# Mutating a minibinder against a DUF4258 domain-containing protein

The target was a bacterial DUF4258 domain-containing protein.

Target sequence: MHSHRFDRPIRITAHARNRMIERGIDEILLQDLIETGEVRHKDDRRLWIAKCYPQRNDNLVCAAAALESALVIKTLMHHFSWEKKP

Starting binder sequence: MSKKEKEELKKEVKRLLRKLQKLFDEYLELKKKGKADKKKLEEILEQFEALWTLAAENGVMEEFQNEMMDFEFDVAEDLDEVEEEEEEEEQ

Modelled complex:
């Protein structure tokens, strides 16, 4: 897998793959989330990417990732909400 | 859910989160001694998912979400690191 948005390979950790299986998230959905989701950075390395998928009942879907030589997907969350913004 | 029930649930979510943080702290102490067991991290993440779901479904997530997100990231990152170290040692 490769991210055009982040211009690097995507590495999915074993834990993140387990969350994908448990939540019915396939690589097609994950690729779309990474390329088009709303990104918020915690710091220079850590970020979250979230998006609403109307066909799902557990929105938002969120990936927690680290920017290394690859974009490393550390885990996935569901029932995620961004902090409210004015 | 009544105001009283919601306050009790918030106390339970906070208690469970503190328990998981303590378990991770205990794991980190073992790691310093070269006795890390990645199974402990996996167990923490499993219990964390249950806690996340409990908080989200009952509308008590708002005050805990940032702390919970940071916690899960740290545990998941350490698990990734431990698995890499195990591969190097198996050579």
């Amino acid at each position: 897998m490769h991210s055009h948005r982040f211009d690097r390979p995507i590495r999915i950790t074993a834990h993140a793959r387990n969350r994908m299986i448990e939540r019915g998230i396939d690589e097609i959905l994950l690729q779309d989330l990474i390329e088009t989701g709303e990104v918020r950075h915690k710091d220079d390395r850590r970020l979250w990417i979230a998006k609403c998928y109307p066909q799902r009942n557990d929105n938002l879907v969120c990936a927690a990732a680290a920017l290394e030589s690859a974009l490393v997907i550390k885990t996935l969350m569901h029932h995620f909400s961004w902090e409210k913004k004015p | 859910m009544s105001k009283k029930e919601k306050e009790e649930l918030k106390k339970e979510v906070k208690r469970l989160l503190r328990k998981l943080q303590k378990l991770f702290d205990e794991y980190l102490e073992l790691k310093k001694k070269g006795k890390a067991d990645k199974k402990k991290l996996e167990e923490i993440l499993e219990q964390f998912e249950a806690l996340w779901t409990l908080a989200a479904e009952n509308g008590v997530m708002e005050e805990f979400q940032n702390e919970m997100m940071d916690f899960e990231f740290d545990v998941a990152e350490d698990l990734d690191e431990v698995e890499e170290e195990e591969e190097e040692e198996e050579q």

All structures and binding outcomes here were computed, and none was checked by experiment.

## Trial 1: E46I

The first mutation put isoleucine in place of binder Glu46, a helix 2 residue with no stable contact with the target. Predicted binding was essentially unchanged, so the starting design remained the incumbent. Ile46 found no lasting partner either, which probably explained why losing the charge mattered so little.

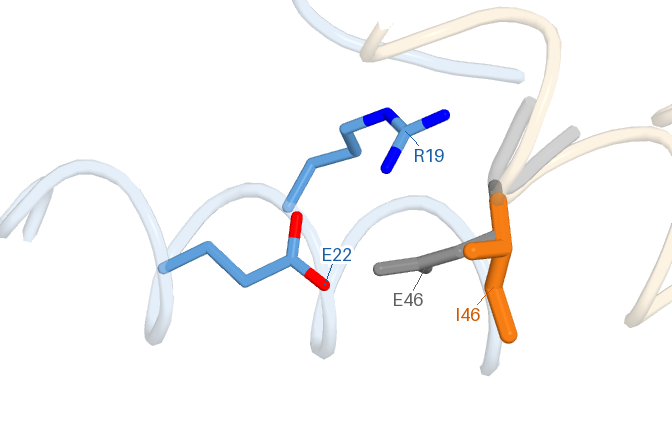
E46I with target Arg19 and Glu22; close-ups show the old side chain in gray, the new one in orange and target residues in blue. Here and below, any dashes link polar atoms that lie close in one sampled model; the discussion ignores those that don't recur across predictions.

## Trial 2: F73Y

Phe73, in binder helix 3, lay against target Arg46, Ala64, Ala65, Ala66 and Lys74. Changing it to tyrosine gave a poorer predicted binder, which was discarded. Tyr73 hydrogen-bonded to the Ala65 backbone but lost touch with Ala66, while binder Ala76 parted from target Lys74. Accommodating the hydroxyl may have cost more in fit than the hydrogen bond returned.

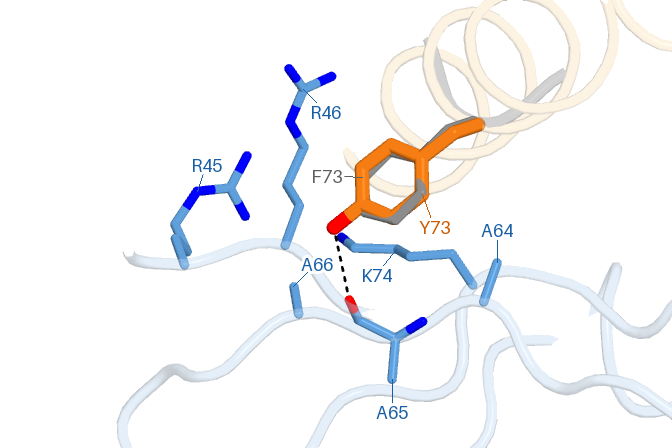
F73Y with target Arg45, Arg46, Ala64, Ala65, Ala66 and Lys74.

## Trial 3: M69Q

Glutamine replaced binder Met69, which rested against target Trp48, Met77 and Phe80 from helix 3. Predicted binding improved, and this design became the incumbent.

Gln69 kept those neighbors and added a hydrogen bond to the backbone of target Ser81. Binder Trp52 traded target Met77 and Phe80 for His78 and His79, while binder Gln65 left Phe80 and bonded to the His79 backbone. Glutamine probably suited the site by combining a reach like methionine's with a polar tip.

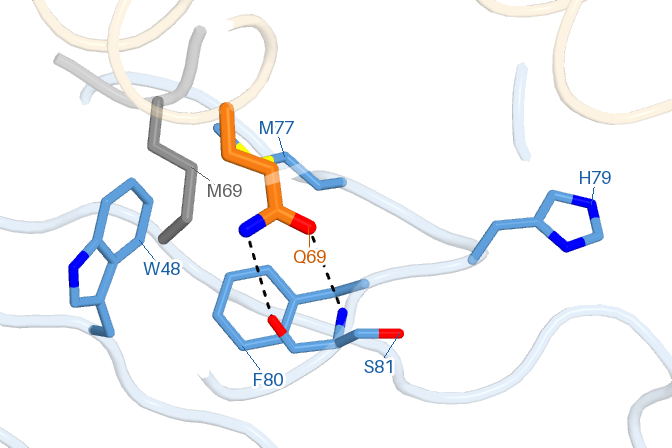
M69Q among target Trp48, Met77, His79, Phe80 and Ser81.

## Trial 4: W52Y

Binder Trp52, in helix 2, touched target His78 and His79 and hydrogen-bonded to the His78 backbone. With tyrosine there, predicted binding stayed about level, and the incumbent was retained. Tyr52 bonded to the backbones of both histidines but nestled against only His78, so a polar gain may have offset lost packing.

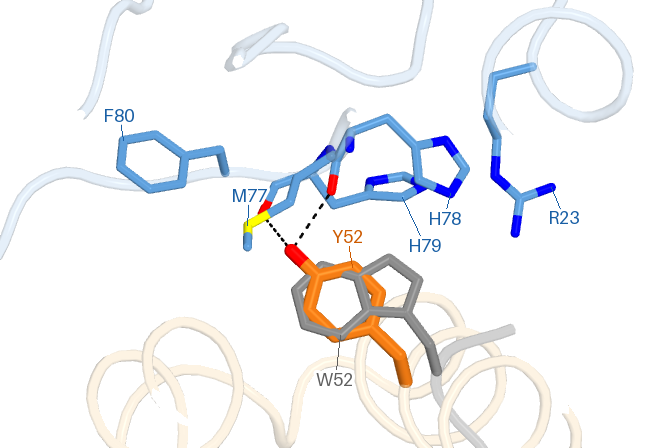
W52Y beside target Arg23, Met77, His78, His79 and Phe80.

## Trial 5: A76E

This trial substituted glutamate for binder Ala76, which sat against target Lys74 and Thr75 in the helix 3 interface. Predicted binding was sharply reduced, and alanine stayed. The complex could not be modelled reliably, leaving no new contacts to interpret. Although a nearby lysine might seem to invite an acid, there may have been room for only a small side chain.

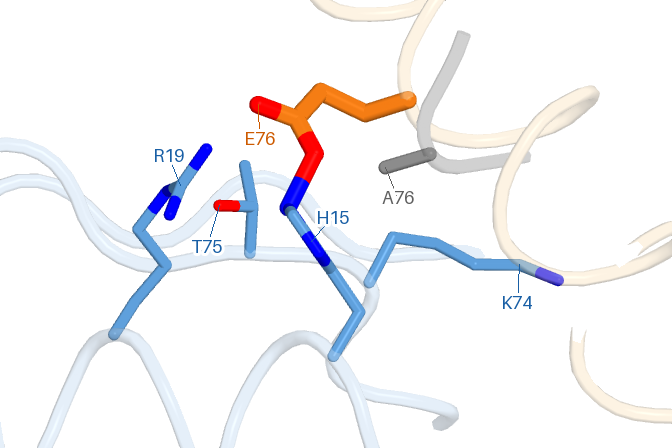
A76E with target His15, Arg19, Lys74 and Thr75.

## Trial 6: L79T

Leu79, in binder helix 3, leaned on target His15 before its mutation to threonine. The variant was a much poorer predicted binder and was dropped. Thr79 still reached His15, though binder Asp80 lost its packing with target Lys74 and binder Trp52 exchanged target His79 for Met77. These shifts did not clearly explain so large a loss; threonine's lower helix propensity may have contributed.

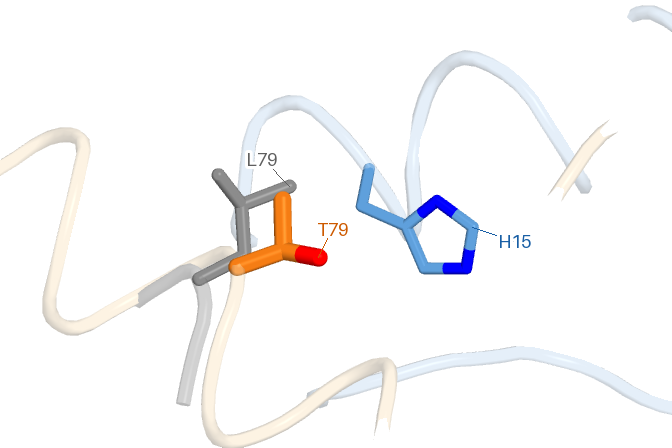
L79T next to target His15.

## Trial 7: D80S

Binder Asp80, in helix 3, formed salt bridges with target Arg11 and Lys74, touched Thr13 and lay near the like-charged Glu68. Serine in its place reduced predicted binding, so the incumbent stood. Ser80 touched and hydrogen-bonded to Lys74, but a neutral hydroxyl apparently could not make up for the lost charge pairing.

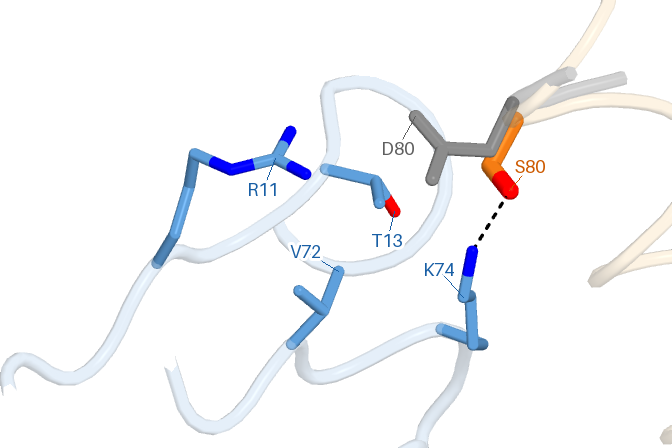
D80S with target Arg11, Thr13, Val72 and Lys74.

## Trial 8: N66F

Asn66, in binder helix 3, contacted only target Glu83. Exchanging it for phenylalanine produced a better predicted binder, and N66F joined M69Q in the incumbent. The ring spread along target Ser81, Trp82 and Glu83, and probably helped by covering more of this loop than the small amide could.

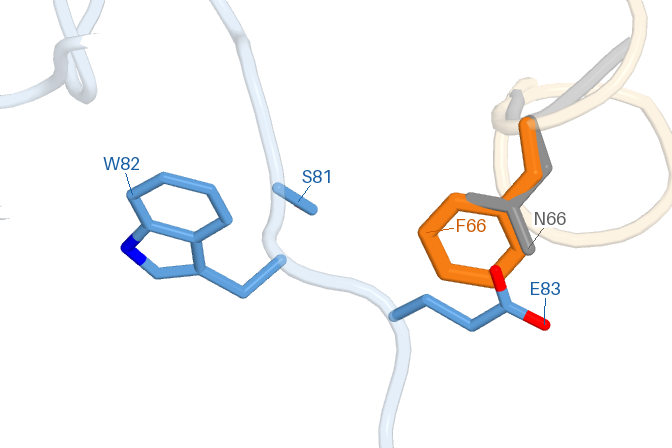
N66F alongside target Ser81, Trp82 and Glu83.

## Trial 9: E49D/F73V

Aspartate replaced binder Glu49 in helix 2, and valine replaced Phe73. Glu49 had formed salt bridges with target Arg19 and Arg23, close to Glu22, while Phe73 had nestled among target Lys42, Arg46, Trp48, Ala64, Ala65 and Lys74. Predicted binding fell steeply, and neither mutation was kept.

Asp49 preserved the salt bridges, whereas Val73 merely grazed target Ala64 and Thr75. Binder Trp52 also lost its packing against target His78 and His79. The missing ring was the likelier cause, but the pair could not be separated.

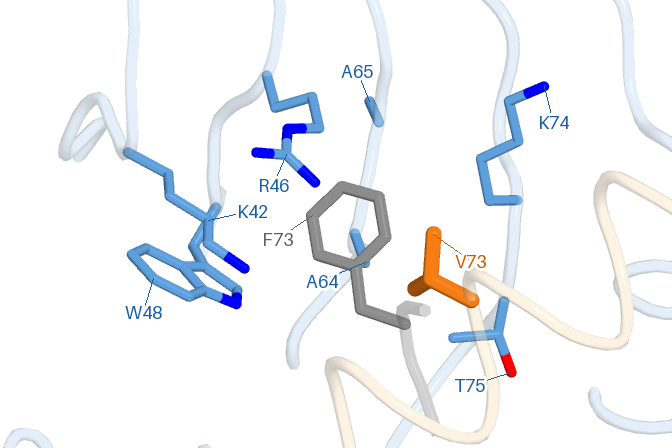
F73V with target Lys42, Arg46, Trp48, Ala64, Ala65, Lys74 and Thr75.

## Trial 10: F73G

Binder Phe73 was next changed alone, to glycine, at the same site around target Trp48, Ala64 and Ala65. The result was a far poorer predicted binder, and phenylalanine was retained. Gly73 only brushed target Lys74, and the binder shifted, losing the hydrogen bonds from its Leu45 and Trp52 to target Arg19 and His78, respectively. This suggested that the ring helped position the whole binder.

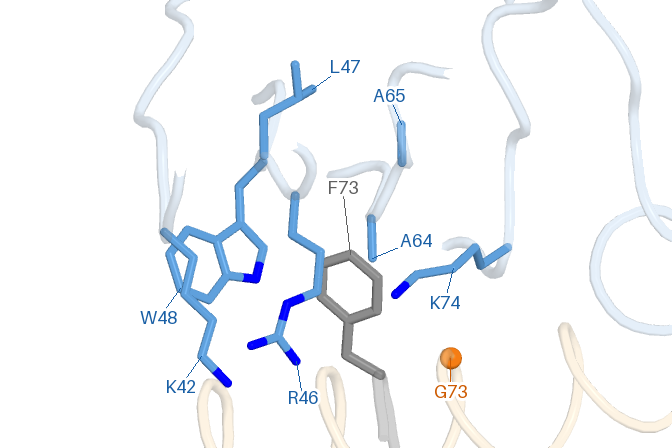
F73G amid target Lys42, Arg46, Leu47, Trp48, Ala64, Ala65 and Lys74.

## Trial 11: L45K/A76M

Binder Leu45 became lysine and Ala76 became methionine. Leu45, in helix 2, had touched target His15 and made a backbone hydrogen bond with Arg19; Ala76 had adjoined target Lys74 and Thr75. Predicted binding was greatly reduced, and the pair was rejected. No trustworthy binding arrangement emerged. Crowding at position 76 would agree with A76E, but repulsion between Lys45 and target Arg19 was also plausible.

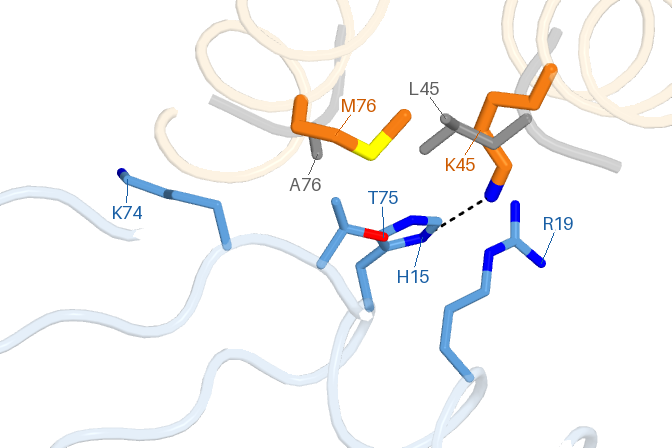
L45K/A76M with target His15, Arg19, Lys74 and Thr75.

## Trial 12: E49N/E77D

Binder Glu49, paired with target Arg19 and Arg23 near Glu22, became asparagine. In helix 3, aspartate replaced Glu77, which had formed salt bridges with target Arg45 and Arg46 and touched Lys74. Together they improved predicted binding, and both entered the incumbent.

Asn49 stayed against Arg19 and hydrogen-bonded to Arg23 without placing a negative charge beside Glu22. Asp77, still near target Glu68, kept its salt bridges and gained another to Lys74, while binder Asp74 newly paired with target Lys42. Reduced repulsion, better charge pairing or both could have been responsible.

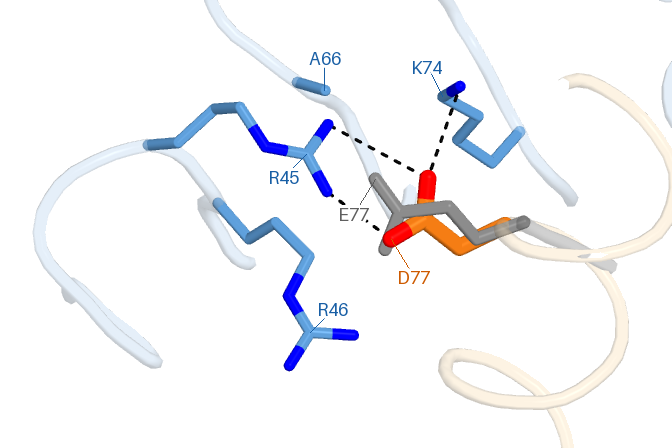
E77D with target Arg45, Arg46, Ala66 and Lys74.

## Trial 13: A56I

Ala56, in binder helix 2, bordered target His79. Enlarging it to isoleucine made no appreciable difference to predicted binding, and the incumbent stayed. Ile56 met the same histidine and nothing new, suggesting that extra bulk was tolerated but had little to engage.

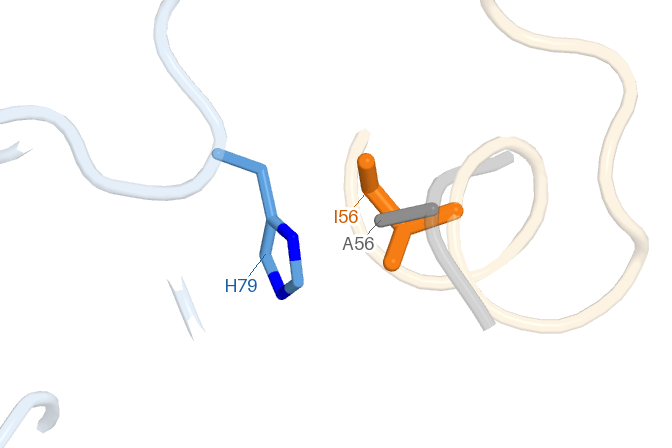
A56I beside target His79.

## Trial 14: D80R

Arginine reversed the charge of binder Asp80, the salt-bridge partner of target Arg11 and Lys74. This made a much poorer predicted binder, which was set aside. Arg80 paired with target Glu68 and touched Thr13 and Val72, but brought positive charge close to Arg11 and Lys74. Binder Gln65 and Gln69 also lost their hydrogen bonds to the target backbone. Taken with the milder loss from serine, this pointed to a preference for negative charge.

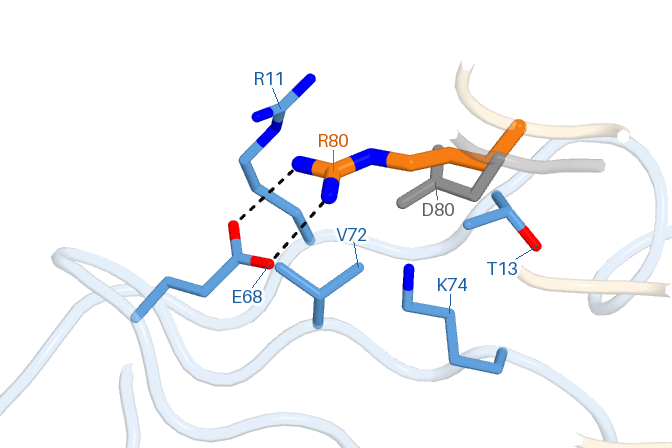
D80R among target Arg11, Thr13, Glu68, Val72 and Lys74.

## Trial 15: M61F/F66Y

Met61, a binder loop residue that skimmed target His79, became phenylalanine, while binder Phe66, lying along target Ser81, Trp82 and Glu83, became tyrosine. Predicted binding was about the same, so neither was adopted. Phe61 settled against His79, and Tyr66 kept its neighbors while bonding to the Trp82 backbone. The contacts did not reveal why these additions brought no net gain.

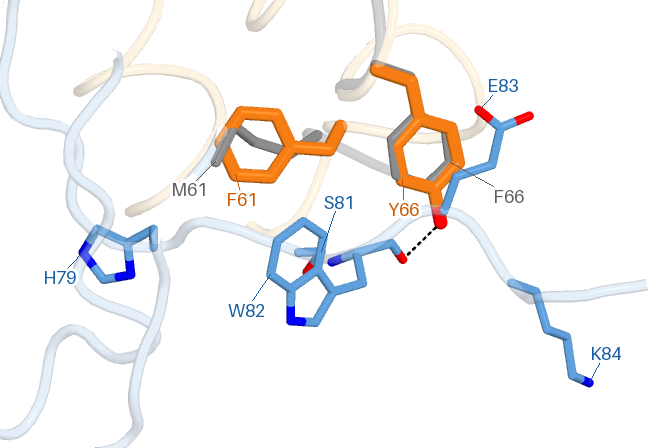
M61F/F66Y with target His79, Ser81, Trp82, Glu83 and Lys84.

## Trial 16: D70H

Histidine replaced binder Asp70, a helix 3 residue salt-bridged to target Lys42. The mutation left predicted binding effectively unchanged and was not carried forward. His70 hydrogen-bonded to target Lys42 and Glu83 and rested against Trp48, while binder Gln65 gained a bond to target Ser81. These contacts may have roughly compensated for the salt bridge.

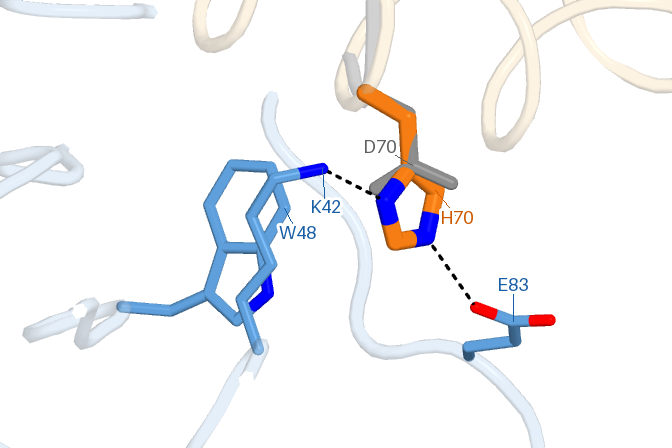
D70H with target Lys42, Trp48 and Glu83.

## The final design: E49N/N66F/M69Q/E77D

The incumbent from trial 12 was the best design overall, a far better predicted binder than the start, with a confidently modelled interface.

Final binder sequence: MSKKEKEELKKEVKRLLRKLQKLFDEYLELKKKGKADKKKLEEILEQFNALWTLAAENGVMEEFQFEMQDFEFDVADDLDEVEEEEEEEEQ

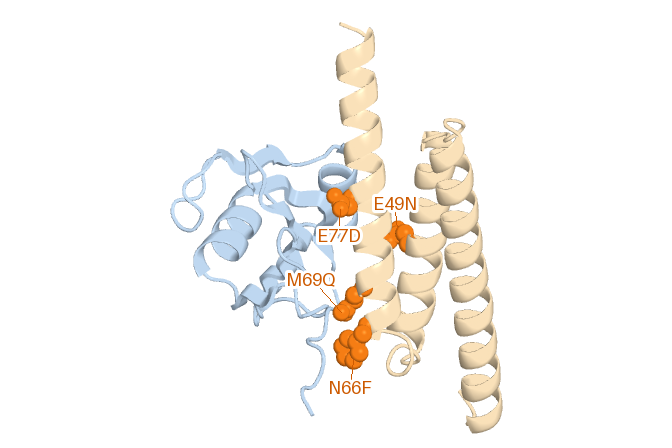
The final complex, with the target in pale blue, the binder in pale orange and the mutated side chains as orange spheres.

## What the predictions favored

Binder helix 3 carried most of the interface. The predictions favored phenylalanine at position 73, against target Trp48, Ala64 and Ala65, and small alanine at 76. Acidic binder residues at 74, 77, 80 and 84 matched the basic surface formed by target Arg11, Lys42, Arg45, Arg46 and Lys74. Near target Ser81, the preference was for an aromatic ring at binder position 66 and a hydrogen-bonding glutamine at 69.

In binder helix 2, Leu45 and Asn49 met target His15, Arg19 and Arg23, although neutral Asn49 was favored only in combination with Asp77. Either tryptophan or tyrosine at 52 served target His78 and His79. Binder positions 46, 56 and 70 tolerated the mutations tried, without predicted benefit.

The predictions argued against removing the ring of binder Phe73 or adding a hydroxyl to it, neutralizing or reversing Asp80, and exchanging Leu79 for threonine. They also disfavored glutamate at 76 and the L45K/A76M pair.